# Side-chain replacements in a minibinder against FliW

The target is flagellar assembly factor FliW from Clostridioides difficile.

Target sequence: MMKITLKKGILGFENLKEYELLDIENEDILKEFNSTEEDCIGFIVVSPFEIIKEYEIVLNQETIEKLEVKSPNDIMLLNIITVGQTLEESTVNMKAPIVINVRNNCGMQIILQDEEYSIWHPLLRGDGGC

Starting binder sequence: MMLTEFYMIVAALREEAKKKGDYDEMVDSVFRILKSFPERIGKIFLAILERKYGKYPWLARLKEKYNN

Co-folded model of the target and the binder:
Amino acid sequence: MMKITLKKGILGFENLKEYELLDIENEDILKEFNSTEEDCIGFIVVSPFEIIKEYEIVLNQETIEKLEVKSPNDIMLLNIITVGQTLEESTVNMKAPIVINVRNNCGMQIILQDEEYSIWHPLLRGDGGC
Amino acid sequence: MMLTEFYMIVAALREEAKKKGDYDEMVDSVFRILKSFPERIGKIFLAILERKYGKYPWLARLKEKYNN
Repeated sequence: MMKITLKKGILGFENLKEYELLDIENEDILKEFNSTEEDCIGFIVVSPFEIIKEYEIVLNQETIEKLEVKSPNDIMLLNIITVGQTLEESTVNMKAPIVINVRNNCGMQIILQDEEYSIWHPLLRGDGGC
Repeated sequence: MMLTEFYMIVAALREEAKKKGDYDEMVDSVFRILKSFPERIGKIFLAILERKYGKYPWLARLKEKYNN
């Protein structure tokens, strides 16, 4: 369990700043990211590197300053999942990762400017076998 | 469905069950929701409920129903 303070809250939940990151029993990849301020507010999150091996972000000046980032090795990324009726309909928001500085446990959600990343990226990559 | 939406549904069903003193409808409703998900996701949501509500008899009933 990791306690995280968001310097800039999640879209739609901007007033909530205090969260905990929890492991899920018998699940190695997906995690729970819950508000500690509101009992019914939480998200399932995944490292984007489990979805796209070469996921890349460039932090702008605001993010570096707010999170007090000193090194790229300080950074952990979490992306929010929306569950559909099938795994093929379940999606990951790859455009808006939560950036966390693991040295101080501060984070914020950012919106990537790169047009290659989607808010509805498939959780499971259906490959060439369509 | 995001986890927040699931939490809110479960919380509302739980409040209704508490007022009635009967958890049968809650267990059936949550079971149907869990079974509507892909198996891996349904198991994840059940594990989340177990962490949150693990001491309550209605959860034990839900787990039995889900695993059968």

All structures and binding outcomes described here are computed predictions, not experimental measurements.

## The binder's helical face

The first mutant carries L3Y and I44H, and is predicted to bind far less readily than the starting sequence, which remains the working design. Binder L3, in helix 1, originally rests against the target strand at G42, F43 and I44, while the binder's own I44, in helix 3, lies against target I24, E27 and L30. The mutant cannot be placed reliably on the target, so its contacts are unknown. Larger or more polar rings may fit these mostly nonpolar sites poorly, but either replacement could be responsible.

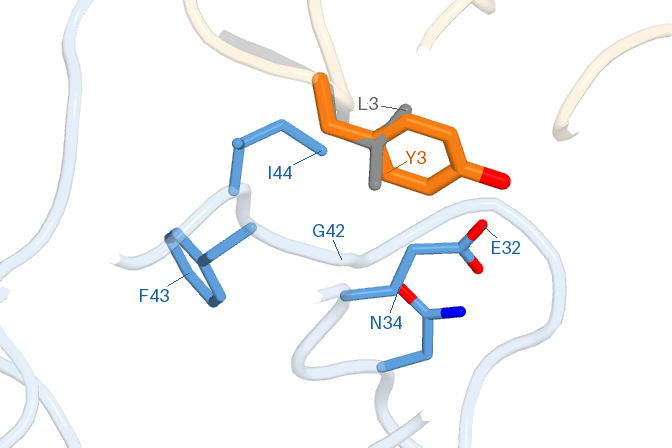
Binder replacement L3Y, with the old side chain in gray, the new one in orange, and target E32, N34, G42, F43 and I44 in blue. Here and below, any dashes link polar atoms that lie close in one sampled model; the text follows the consensus of the predictions, so the two can differ.

The predicted affinity of the L3A and M8W mutant comes out about even with the working design. Binder A3 still meets target F43 and I44 but no longer reaches G42, while W8 settles against target C40 and I41, which M8 only grazes. Binder Y7 loses its hydrogen bonds to target E32 and N34, binder T4 leaves target F13, and binder R40 approaches the like charge of target R125. Gains and losses may cancel, and neither replacement is kept.

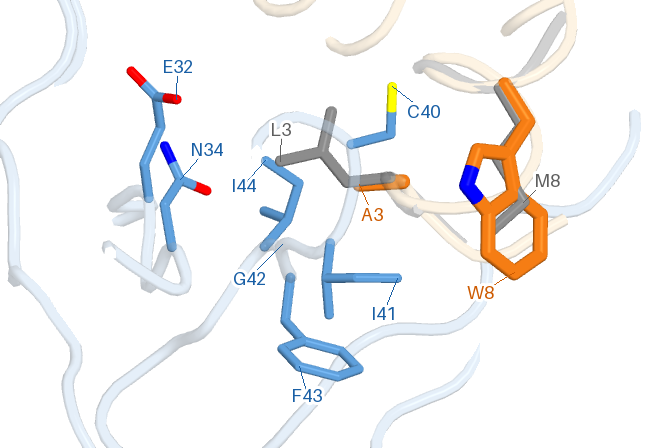
Binder replacements L3A and M8W beside target E32, N34 and C40 through I44.

With S36Q, modelled binding holds roughly steady. Binder S36, in helix 2, brushes target Q85, and the longer glutamine extends to T86 and L87 without engaging them firmly. Binder P38 trades target Q85 and T86 for L124, while binder M1 picks up target Q85 and binder R40 forms a salt bridge with target D127. The contacts appear to rearrange without net benefit, and the working design retains S36.

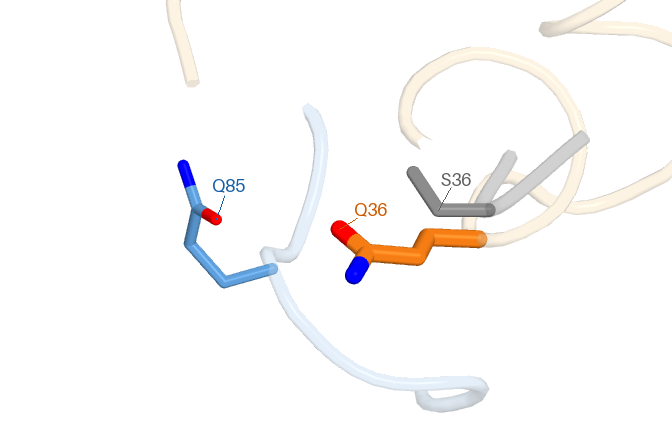
Binder replacement S36Q beside target Q85.

## The N-terminal segment and the helix 3 arginines

Given M2Q and M8Q, the binder is predicted to bind slightly more readily. In the N-terminal loop, binder M2 leans on target F43, whereas Q2 lies against target T82 and hydrogen-bonds to it, a natural pairing for an amide and a threonine. Binder Q8 stays as marginal to target C40 and I41 as the methionine it replaces. The new hydrogen bond is a plausible contributor, although neither replacement is tested alone. Both enter the working design.

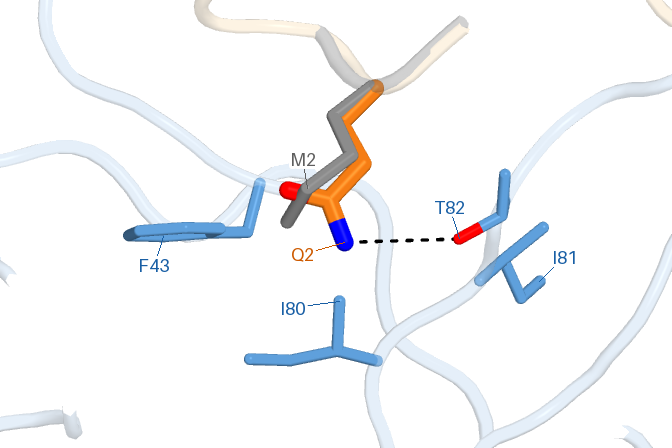
Binder replacement M2Q beside target F43, I80, I81 and T82.

Set against this working design, the M1L and R51W mutant falls far behind in computed affinity. Before the change, binder M1 shares a backbone hydrogen bond with target V83, and binder R51 contacts target L22 and forms a salt bridge with E32. No trustworthy bound arrangement emerges for the mutant. Leucine could in principle keep a backbone bond, whereas tryptophan cannot supply arginine's charge, so the salt bridge is a reasonable but unproven suspect. Both replacements are dropped.

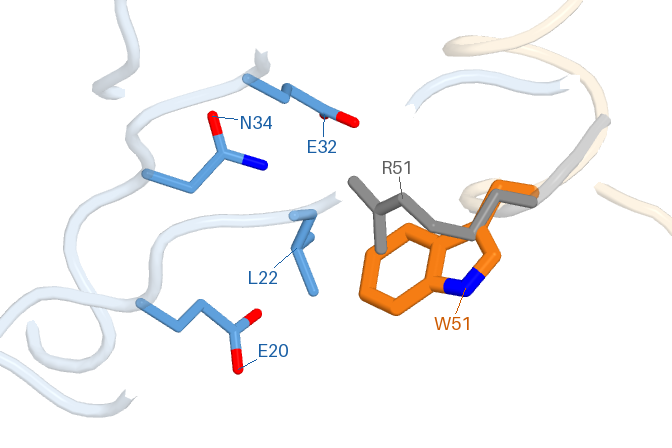
Binder replacement R51W beside target E20, L22, E32 and N34.

For T4S with R40K, predicted binding worsens. Binder S4 preserves the threonine's hydrogen bonds to the backbone of target G42 and its contact with target I41, but loses F13, presumably for lack of a methyl group. Binder K40 only skims target E27, where R40 makes a salt bridge, and binder L3 loses a contact with target E32. Either replacement may account for the decline, and T4 and R40 stay.

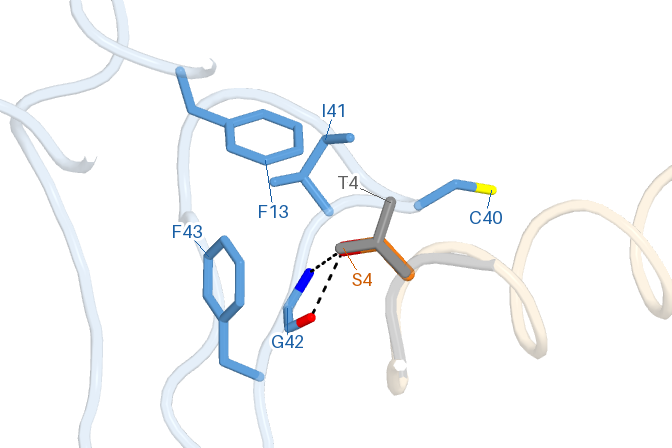
Binder replacement T4S beside target F13 and C40 through F43.

## The patch around target E32, N34 and D39

Carrying Y7V and K52R, the binder is expected to bind less readily. Binder Y7, in helix 1, hydrogen-bonds to target E32 and N34 and rests on C40; valine keeps only the C40 contact. In helix 3, R52 retains the lysine's hydrogen bond to the backbone of target D39, shifts the salt bridge from D39 to E32, and adds a hydrogen bond to N34. Binder I48 also parts from target I44. Arginine thus takes over the tyrosine's polar partners, but this apparently does not compensate, and the pair is discarded.

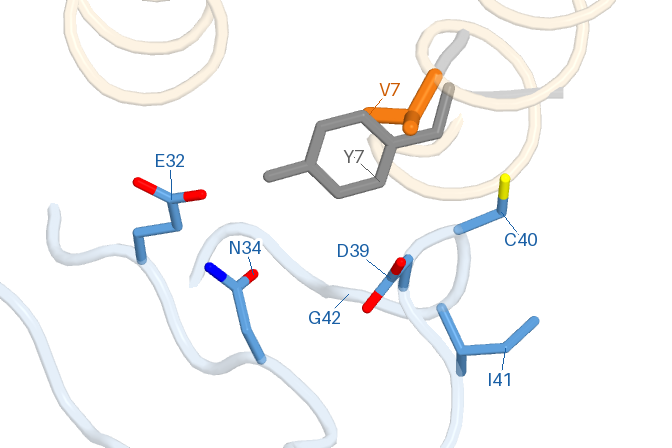
Binder replacement Y7V beside target E32, N34 and D39 through G42.

The computed affinity of the Y7L and K52R mutant comes out ahead of the working design. Binder L7 likewise keeps only target C40, R52 again engages target E32, N34 and the D39 backbone, and binder I48 again loses target I44. This mutant differs from the previous one only at position 7, so leucine is favored over valine here, though the contacts do not show why. Its longer reach and greater tendency to form helices are possible reasons. Both replacements are carried forward, with the arginine's share of the gain unresolved.

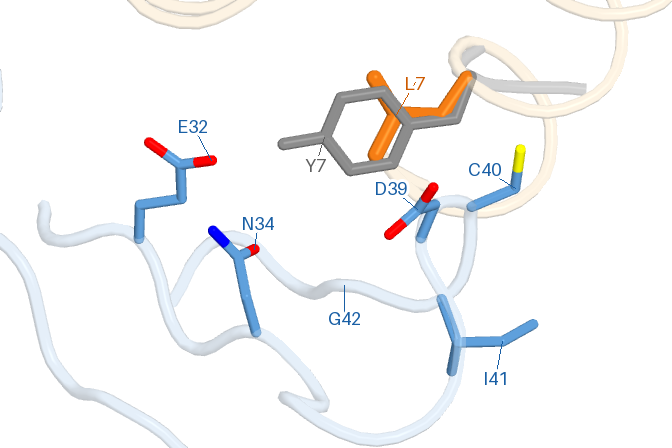
Binder replacement Y7L beside target E32, N34 and D39 through G42.

## The binder loops facing target T82 to L87

With Q2T and D28E, modelled binding declines. Binder T2 loses the glutamine's hydrogen bond to target T82 and scarcely reaches that residue. Position 28, in helix 2, has no persistent target contact as either acid. Binder R40 gains target C130, but binder L3, T4 and I41 lose target E32, F13 and L87, respectively. The shorter side chain at position 2 is the more direct explanation, although an indirect effect of E28 is possible. Neither is kept.

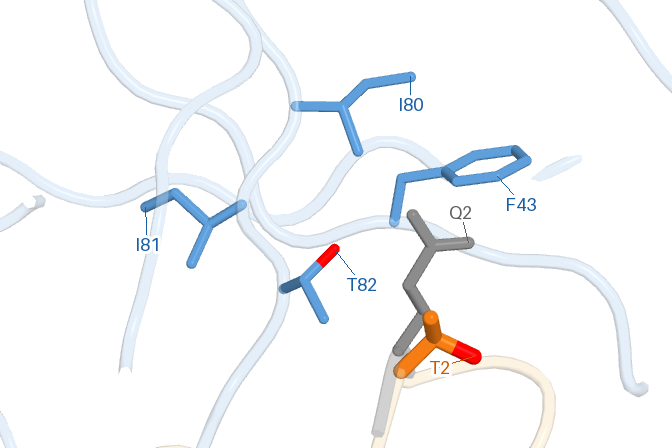
Binder replacement Q2T beside target F43, I80, I81 and T82.

A binder bearing Q2M and R40K is predicted to engage the target less readily. Binder M2 lies against target F43 and T82 but lacks the glutamine's hydrogen bond, while K40 this time preserves the salt bridge with target E27. Binder L3, F37 and I44 lose target E32, V83 and L30, respectively. The result fits a preference for glutamine at position 2, arginine at position 40, or both, and the working design is unchanged.

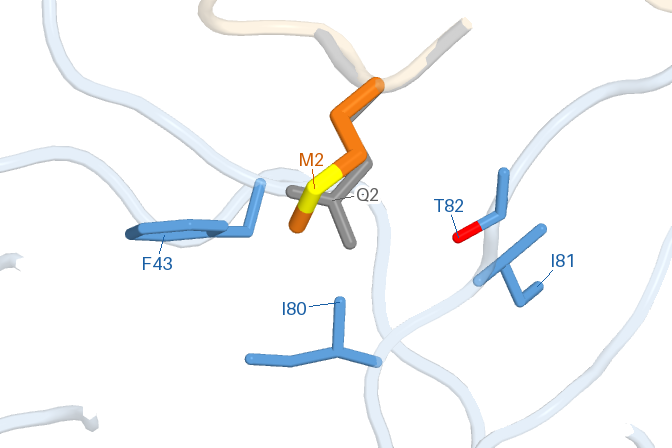
Binder replacement Q2M beside target F43, I80, I81 and T82.

In predicted affinity, the P38E and R52K mutant trails the working design. Binder P38 sits against the target loop at Q85, T86 and L87; glutamate keeps T86 and makes hydrogen bonds to the backbone of Q85 and L87. Binder F37 and R40 also gain contacts along this loop. Meanwhile, K52 gives up target E32 and N34 for a salt bridge with D39, and binder Q2, L3 and T4 each lose some packing. The added loop contacts seem insufficient to offset these losses or that of proline's rigidity, and both replacements are set aside.

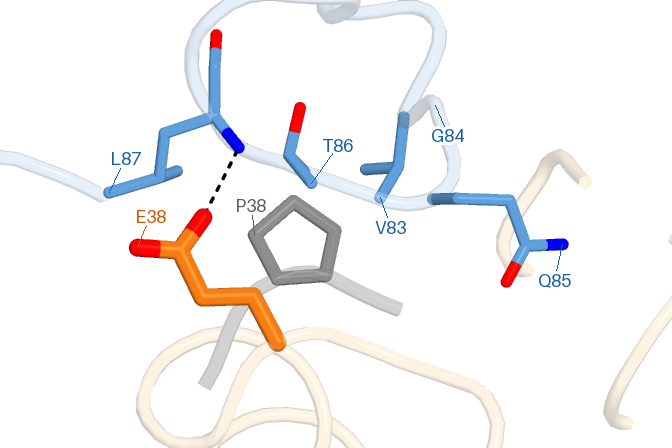
Binder replacement P38E beside target V83 through L87.

## Packing along helices 1 and 3

For A11L, computed binding is essentially steady. Binder A11, in helix 1, hardly reaches target C40, and leucine closes the gap. Binder Q8 also meets C40, and binder R51 hydrogen-bonds to the backbone of target D23. However, binder L3 loses target E32, and binder P38 loses target Q85 and T86. Extra packing here seems to be offset elsewhere, so A11 stays.

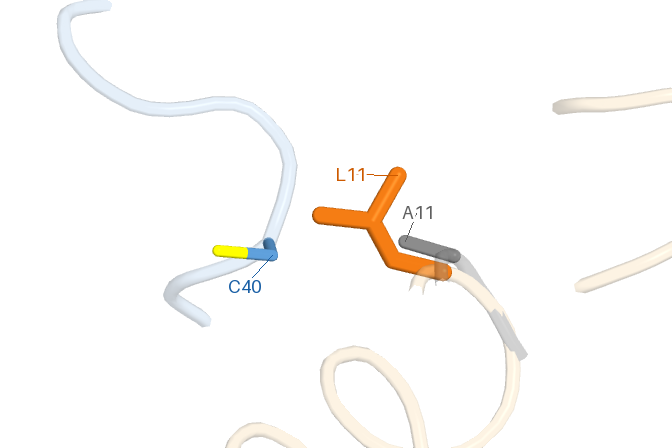
Binder replacement A11L beside target C40.

With Q2E and I48H, the binder is expected to bind far less readily. Binder E2 loses the hydrogen bond to target T82 and makes only glancing contact with it and with F43, I80 and I81. Binder H48 hydrogen-bonds to target E32, against which the isoleucine rests. Binder L3, I44 and F45 lose target E32, E27 and V83, respectively. A charge beside nonpolar residues and a polar ring in the helix 3 face could each be costly, but their effects are not separated. Neither is retained.

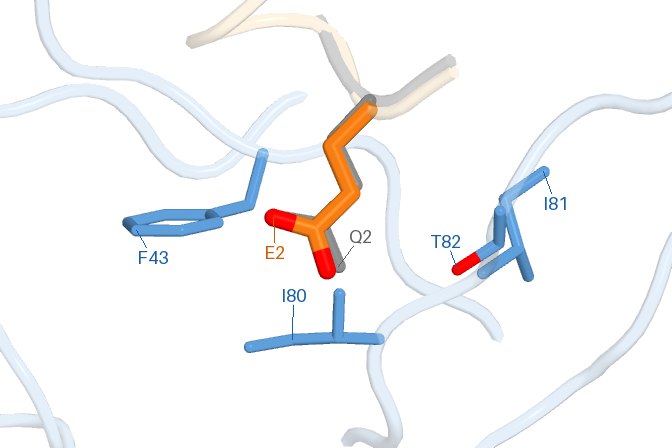
Binder replacement Q2E beside target F43, I80, I81 and T82.

The modelled affinity of the I41F mutant comes out ahead of the working design. Binder I41, in helix 3, contacts target V83 and L87; phenylalanine keeps both and also reaches L30, I81 and L123, while binder I44 gives up target L30. As the only replacement, I41F accounts for the gain, probably because the ring fills a hydrophobic pocket that isoleucine leaves partly empty. It joins the working design.

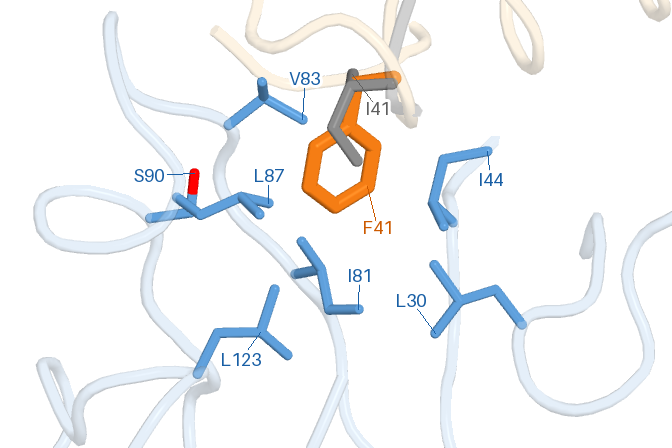
Binder replacement I41F among target L30, I44, I81, V83, L87, S90 and L123.

## The interface as a whole

The best design overall combines M2Q, Y7L, M8Q, I41F and K52R. It is predicted to bind far better than the starting sequence, and its interface is modelled with confidence.

Final binder sequence: MQLTEFLQIVAALREEAKKKGDYDEMVDSVFRILKSFPERFGKIFLAILERRYGKYPWLARLKEKYNN

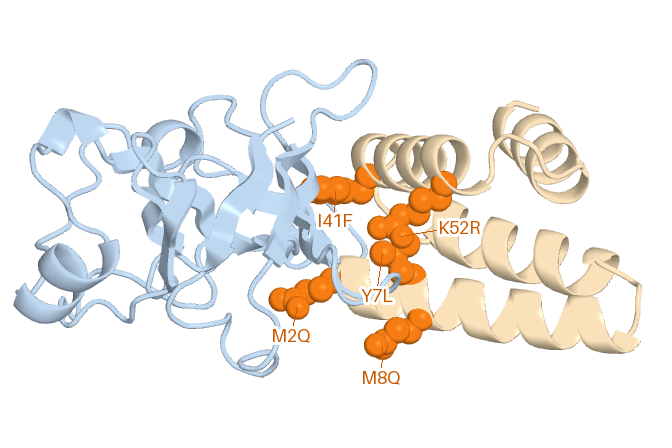
The whole final complex, with the target in pale blue, the binder in pale orange, and side chains that differ from the start as orange spheres.

The predictions favor a hydrophobic helix 3 face, most clearly phenylalanine at binder position 41 in the pocket lined by target L30, I81, V83, L87 and L123. Binder F37, P38, I44, F45 and I48 extend this face. At the N-terminus, binder M1 and T4 make backbone hydrogen bonds to target V83 and G42, binder L3 covers the target strand, and a long, neutral glutamine at position 2 appears to suit target T82.

The target's acidic E27 and E32 are met by arginines at binder positions 40, 51 and 52. Alongside R52, the predictions favor leucine over valine at position 7, while larger side chains at positions 11 and 36 bring no evident benefit. They disfavor mutants that put polar rings into the nonpolar face, shorten or charge position 2, or trim T4 or replace the arginines, although each of these cautions rests on paired replacements.